# Minibinder substitutions against a Cryptobacteroides tetratricopeptide repeat protein

The target is a tetratricopeptide repeat protein from Cryptobacteroides, possibly a single domain of it.

Target sequence: MTEKSSNNEPGSAAQWYDLGCIYRKRGEFGHAVNAFRTAAEVAGEQLALLEDGPEKKALSAIREKAEASVGLVLRITGFVNKDLMNP

Starting minibinder sequence: MSKKKKKKKKKIIKLLEKRVDKAIDRVQSEVDWLYKNGLGDEENAKKIREKYIREFNSIFDILEKALDN

Folding the sequences together gives this model.
């Protein structure tokens, strides 16, 4: 009952990734990085338990997207923190 | 996943990094222009922020399509 069932919080890698996308689209890049990192971590843990098949393939794609998204967003946050929208 | 597919995905990610860098350069040029012309205020900063968020979002759309397969 404790893991992966929170309705108000992401519990799956896909839900964490979707939350990262929401933060990214709002321009909340720090929150986006945290959500994407969490998605990659959760996906990695779950991938270790899966056999080859469409579920493993889909989860691996989420991990890849989340990791790449962290890299891209960090480049953006380096710019934003220096120049424009930082209080 | 095959080694060929993995190599192709790394190449696409690298190209998207370059697109992010180029978008940052354009945004920086617009910011510099505004400050030089006395237009560096909160309303214009908001407009620039919204513009660059849309540009970055298009890059992320490409990322998702490339890595979903």
């Amino acid at each position: 009952m404790t893991e992966k069932s929170s309705n108000n919080e992401p519990g799956s890698a896909a839900q964490w990734y979707d939350l990262g996308c929401i933060y990214r689209k709002r321009g909340e890049f720090g929150h986006a990085v945290n959500a994407f990192r969490t998605a990659a971590e959760v996906a990695g843990e779950q991938l270790a338990l899966l056999e080859d098949g469409p579920e493993k393939k889909a989860l691996s794609a989420i991990r890849e997207k989340a990791e790449a998204s962290v890299g891209l967003v960090l480049r953006i946050t380096g710019f934003v923190n220096k120049d424009l929208m930082n209080p | 996943m095959s080694k060929k597919k993995k190599k192709k995905k790394k190449k696409i990610i690298k190209l998207l990094e370059k697109r992010v860098d180029k978008a940052i350069d354009r945004v920086q040029s617009e910011v510099d222009w505004l400050y030089k012309n006395g237009l560096g205020d909160e309303e214009n900063a908001k407009k620039i922020r919204e513009k660059y968020i849309r540009e970055f979002n298009s890059i992320f759309d490409i990322l998702e399509k490339a890595l979903d397969n």

All structures and binding outcomes described here are computed predictions without experimental support.

## Asn57→Val

Built from the starting design, the Asn57→Val candidate is predicted to be a much weaker binder. Asn57, on the binder's second helix, hydrogen-bonds to target Arg24 and rests against Lys25. Valine has no polar side-chain group and keeps neither contact, and binder Arg49 also loses its partners.

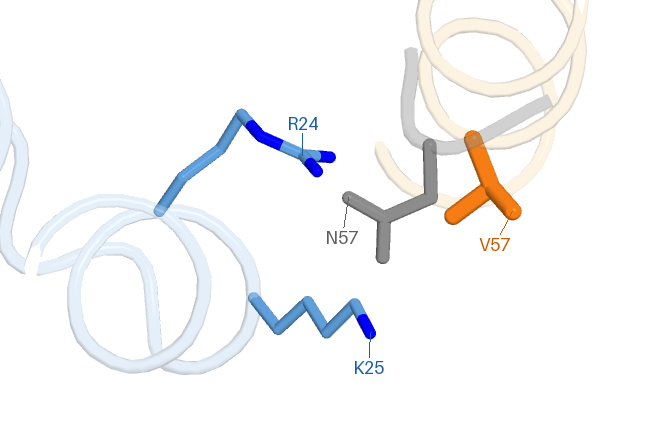
Asn57→Val, with the old side chain gray, the new one orange, and target Arg24 and Lys25 blue. Throughout, dashed lines are the polar contacts of just the one model drawn; the text counts only contacts that most of the models share.

## Lys5→Asp/Asn57→Tyr

Lys5→Asp/Asn57→Tyr is expected to make binding far less potent. Asp5 removes a positive charge near target Lys57. Tyr57 exchanges the bond to target Arg24 for one to the Lys25 backbone, and the pose shifts. Both replacements of Asn57 lose the Arg24 bond, suggesting that it matters.

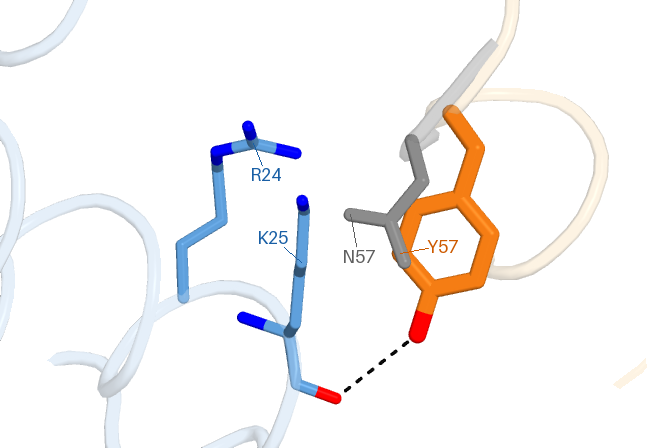
Asn57→Tyr beside target Arg24 and Lys25.

## Phe60→Tyr

All told, the Phe60→Tyr candidate is modelled to bind more weakly. Phe60 lies against target Arg24, Ser69, Leu72, Val73 and Ile76. Tyrosine hydrogen-bonds to target Tyr17 and Ser69 but leaves the aliphatic residues, apparently a poor exchange.

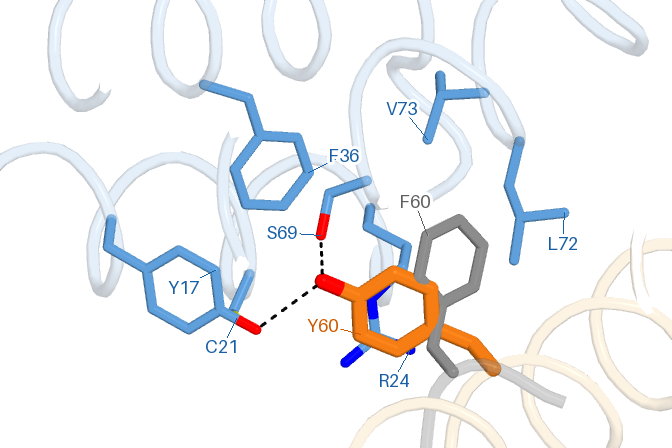
Phe60→Tyr among target Tyr17, Arg24, Ser69, Leu72 and Val73.

## Phe60→Leu

With Phe60→Leu, the target is predicted to find the binder a tighter partner. Leucine retains target Arg24, Leu72 and Val73, while binder Asn57 gains a hydrogen bond to the Arg24 backbone. A smaller hydrophobic side chain may let the helix seat better. This candidate becomes the current lead.

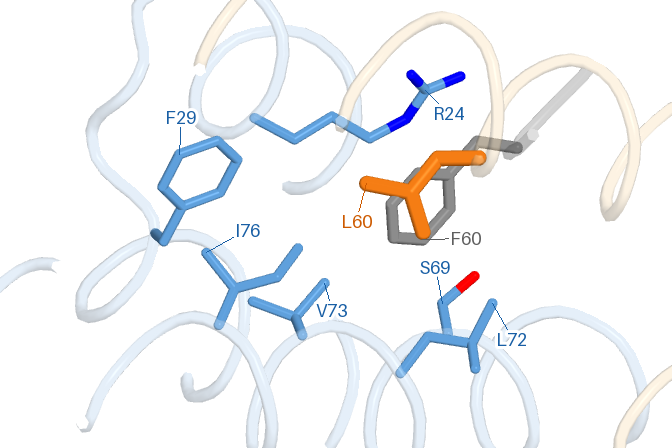
Phe60→Leu among target Arg24, Leu72, Val73 and Ile76.

## Leu67→Asn

The Leu67→Asn candidate, built from the current lead, is computed to be much the weaker binder. Near the end of the second helix, Leu67 lies against target Glu64 and Lys65, probably along their carbon stems. Polar asparagine holds neither, the binder shifts, and its Glu17 loses a salt bridge to target Arg75.

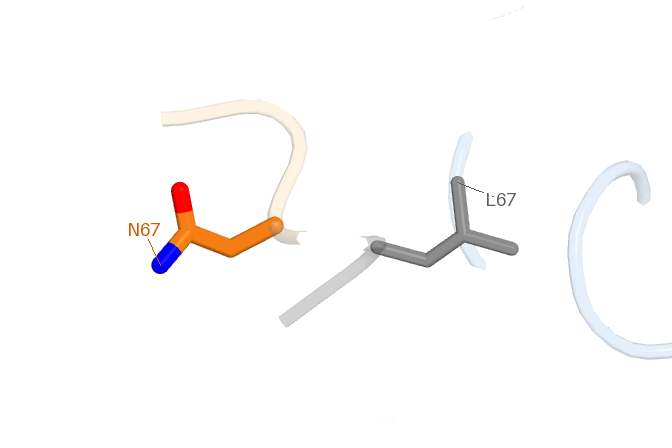
Leu67→Asn, with the old binder superimposed on the new pose.

## Lys9→Arg/Gln28→Leu

Lys9→Arg/Gln28→Leu sharply lowers predicted potency. On the first helix, Arg9 keeps the salt bridge to target Glu64 without lysine's packing, and Leu28 settles against target Phe79 and Asp83. The binder's own Glu64 loses target Tyr17. Neither substitution can be blamed individually.

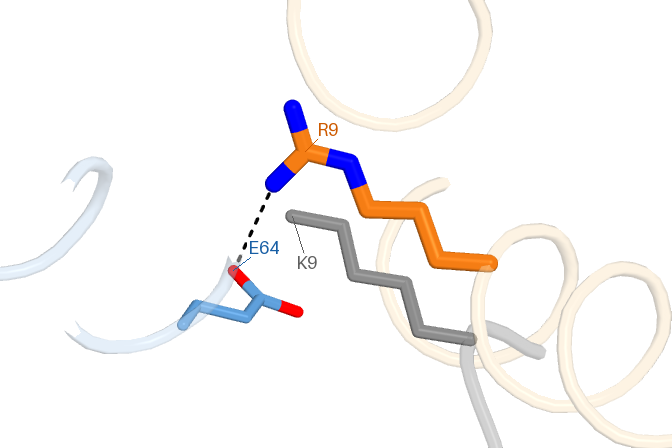
Lys9→Arg beside target Glu64.

## Ile13→Lys

Overall, the Ile13→Lys candidate is expected to bind more weakly. It trades a nonpolar contact with target Ala68 for a salt bridge to target Glu64. That glutamate already pairs with binder Lys9, so another positive charge may add little.

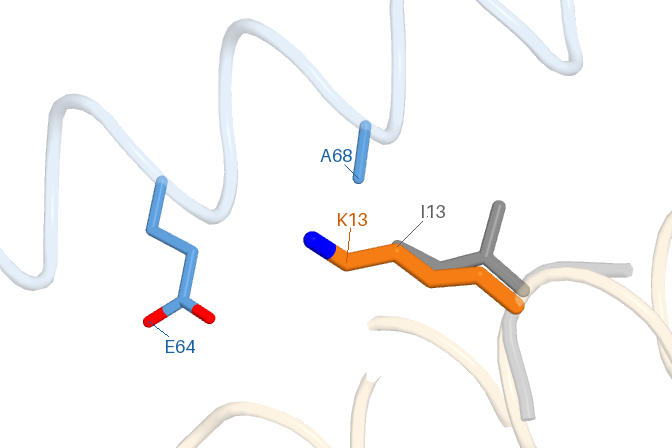
Ile13→Lys near target Glu64 and Ala68.

## Glu17→Gln/Glu64→Met

Introducing Glu17→Gln/Glu64→Met gives a far looser predicted partner. In the current lead, binder Glu17 pairs with target Arg75, and binder Glu64 engages target Tyr17 and Arg24. Both negative charges are removed, but the candidate cannot be placed reliably, so its contacts are unknown.

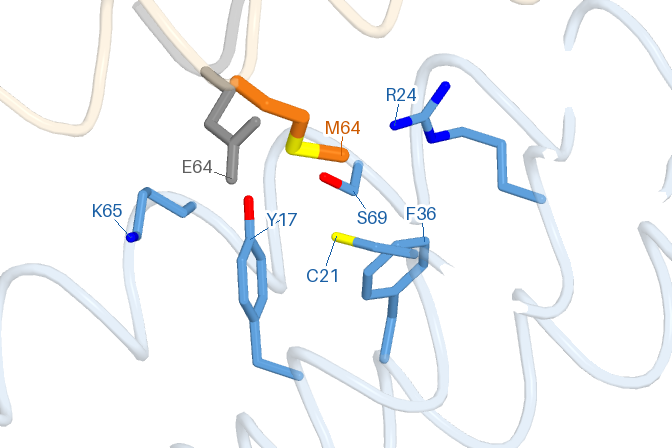
Binder Glu64→Met near target Tyr17, Arg24 and Lys65.

## Glu17→Asp/Ile24→Val

Derived from the current lead, Glu17→Asp/Ile24→Val is modelled as a much weaker binder. Both side chains shorten. Asp17 keeps the salt bridge to target Arg75 but stops packing against it, while Val24 still meets target Phe79. Binder Glu64 again loses target Tyr17, which may contribute.

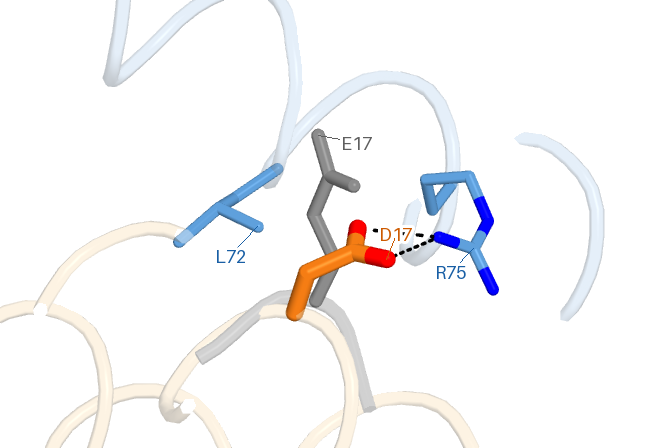
Glu17→Asp beside target Leu72 and Arg75.

## Tyr52→Phe

Tyr52→Phe is predicted to render the binder less potent. Tyr52 has no persistent contact in the current lead, whereas phenylalanine reaches target Ile76, Phe79, Val80 and Leu84. Binder Leu60 and Leu63 lose target Val73 and Leu72, respectively, so the new packing may come at the center's expense.

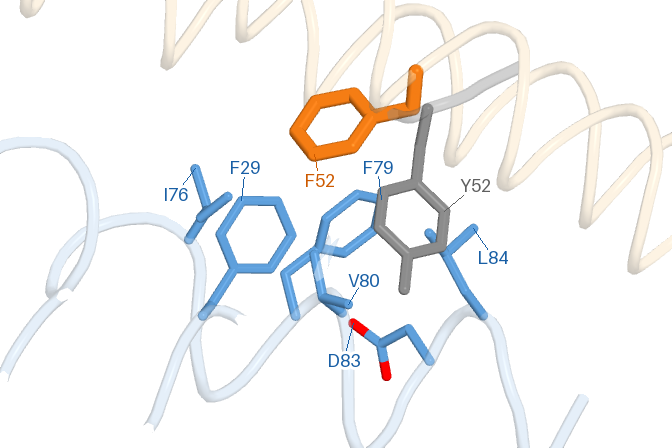
Tyr52→Phe among target Ile76, Phe79, Val80 and Leu84.

## Phe56→Trp

On balance, the Phe56→Trp candidate is computed to bind far more weakly. The larger ring keeps target Ile76 and Phe79 and exchanges Phe29 for Val80. Binder Ile53 loses target Gly27, and binder Glu64 its bond to target Tyr17, suggesting that the bulk disturbs the second helix's fit.

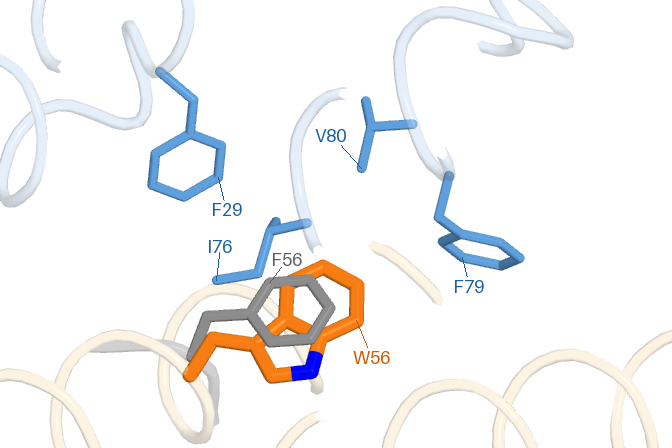
Phe56→Trp among target Phe29, Ile76, Phe79 and Val80.

## Ile24→Gly/Val27→Tyr

With Ile24→Gly/Val27→Tyr, the binder is expected to be a tighter partner. Gly24 only grazes target Phe79, but Tyr27, a helical turn away, covers both Phe79 and Val80. Binder Val20 and Leu60 gain target Ile76. Glycine may make room for the ring, although neither substitution is tested alone. This candidate, which retains Leu60, becomes the current lead.

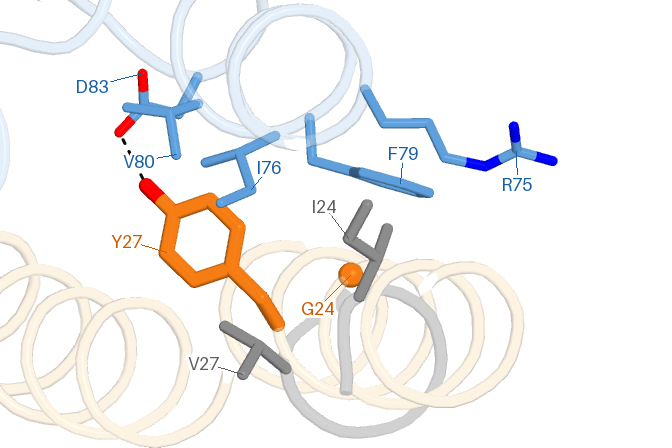
Ile24→Gly/Val27→Tyr near target Ile76, Phe79 and Val80.

## Leu67→Gln

Made from this lead, the Leu67→Gln candidate is the weaker predicted binder. Glutamine, like asparagine, loses the packing against target Glu64 and Lys65. The site seems to prefer a nonpolar side chain despite its charged surroundings.

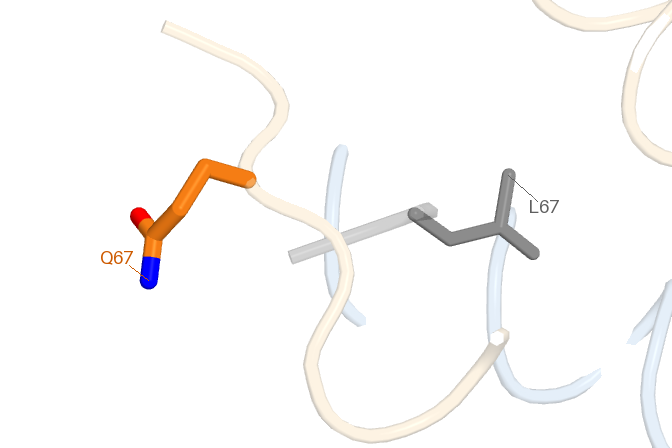
Leu67→Gln, with the old binder overlaid on the new pose.

## Glu17→Asp/Leu60→Gln

Glu17→Asp/Leu60→Gln greatly reduces modelled potency. Asp17 holds target Arg75 but loses Leu72, and Gln60 gives up target Val73 and Ile76. An amide probably suits this hydrophobic patch poorly, though the shorter acid may share responsibility.

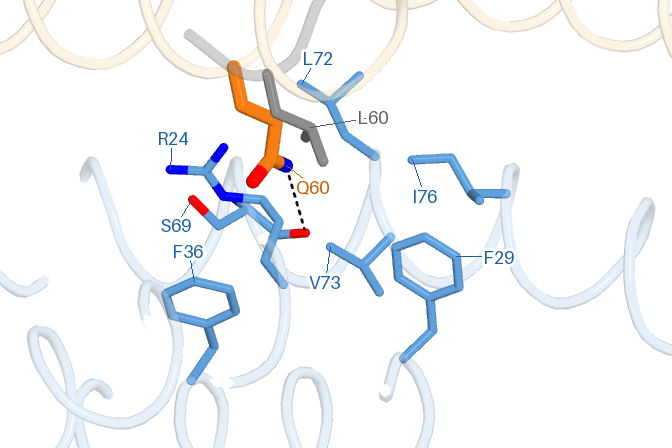
Leu60→Gln among target Arg24, Leu72, Val73 and Ile76.

## Ile13→Phe

All told, the Ile13→Phe candidate is predicted to bind about as well as the current lead, which is kept. Isoleucine here only brushes target Ala68, while phenylalanine spans Ala68, Gly71 and Leu72. The contacts do not explain why this brings no gain.

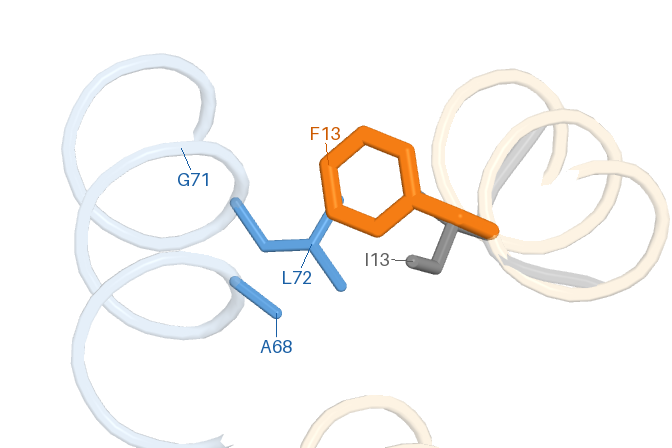
Ile13→Phe beside target Ala68, Gly71 and Leu72.

## Lys9→His/Asp21→Phe

Introducing Lys9→His/Asp21→Phe leaves predicted affinity essentially unchanged, and the pair is not carried forward. His9 hydrogen-bonds to target Glu64, and Phe21 lies against target Arg75 and Phe79. These contacts may offset the salt bridge lost at each position.

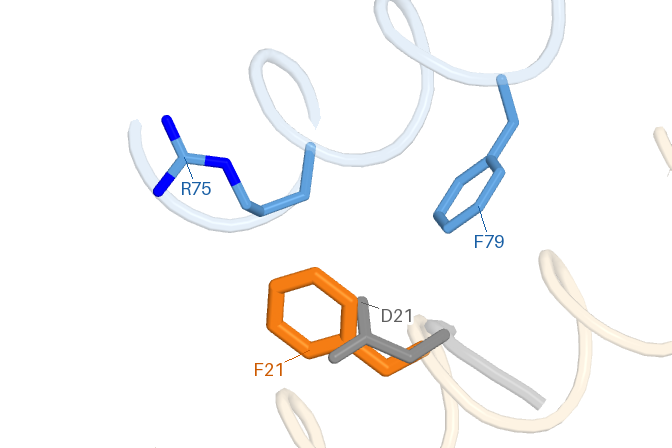
Asp21→Phe beside target Arg75 and Phe79.

## Val20→Ala/Asp21→Asn

Built from the current lead, Val20→Ala/Asp21→Asn is computed to be the weaker binder. Val20 sits against target Arg75, Ile76 and Phe79, which alanine scarcely reaches. Asn21 replaces the salt bridge to Arg75 with a hydrogen bond. Since the preceding candidate tolerates losing that bridge, reduced packing is the likelier cause.

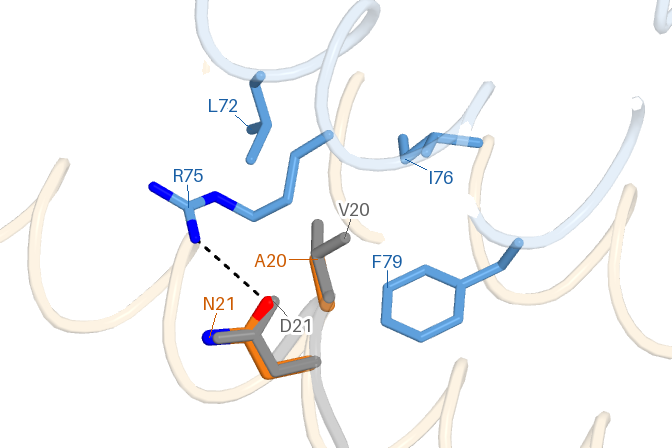
Val20→Ala/Asp21→Asn near target Leu72, Arg75, Ile76 and Phe79.

## Lys3→Leu/Glu17→Gln

Lys3→Leu/Glu17→Gln is expected to leave the binder about equally potent, and the current lead stands. Neither residue at position 3 engages the target. Gln17 loses the salt bridge but still lies along target Leu72 and Arg75, so length may matter more than charge. This also implicates Glu64→Met in the earlier pairing, albeit on a different lead.

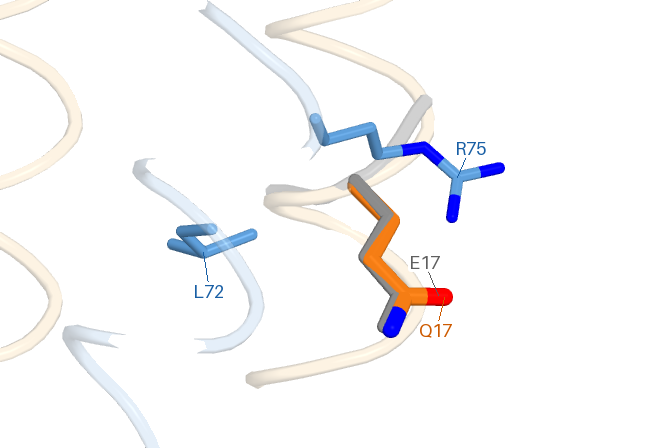
Glu17→Gln beside target Leu72 and Arg75.

## Tyr27→Phe/Leu60→Phe

Overall, the Tyr27→Phe/Leu60→Phe candidate is modelled to bind far more weakly. Phe27 adds target Met85 and Phe60 adds target Ser69. However, target Arg24 loses its backbone bond to binder Asn57 and its salt bridges to binder Asp61 and Glu64. The ring at 60 may disrupt this network, consistent with the earlier preference for leucine, though Phe27 could contribute.

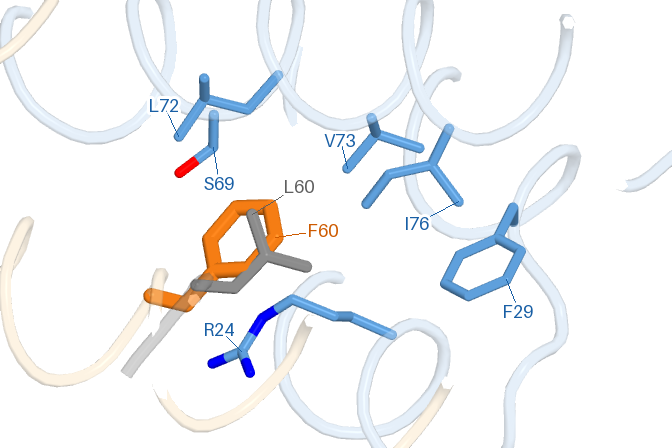
Leu60→Phe among target Arg24, Ser69, Leu72, Val73 and Ile76.

## Ile24→Gly/Val27→Tyr/Phe60→Leu

The best design overall carries Ile24→Gly/Val27→Tyr/Phe60→Leu. Its interface is confidently modelled, and it is predicted to bind far better than the starting design.

Final sequence: MSKKKKKKKKKIIKLLEKRVDKAGDRYQSEVDWLYKNGLGDEENAKKIREKYIREFNSILDILEKALDN

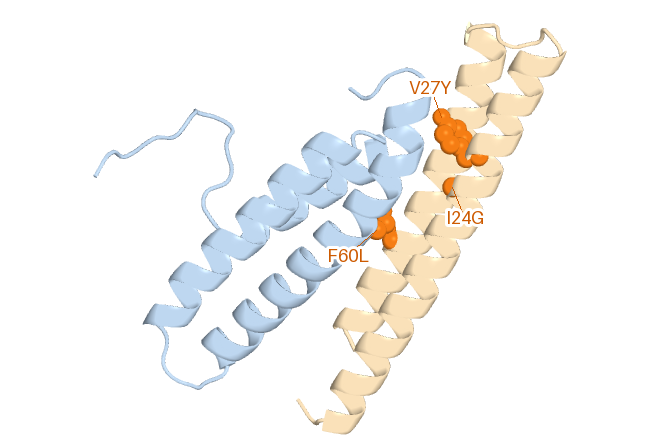
The final complex, with the target pale blue, the binder pale orange and the substituted side chains as orange spheres.

The predictions favor closely fitted hydrophobic contacts along target Leu72, Val73, Ile76, Phe79 and Val80. On the binder, this means leucine at 60, phenylalanine at 56, valine at 20, and tyrosine at 27 together with glycine at 24. Leu67 extends the packing to target Glu64 and Lys65. They also favor a polar network in which binder Asn57, Asp61 and Glu64 surround target Arg24, with that glutamate also reaching target Tyr17, and a long side chain, glutamate or glutamine, at binder position 17.

The predictions disfavor polar residues at binder positions 60 and 67, lysine at 13, phenylalanine at 52, and larger rings at 56 or any of those tried at 60. Added contacts appear to help little when they cost the central packing or the network around target Arg24.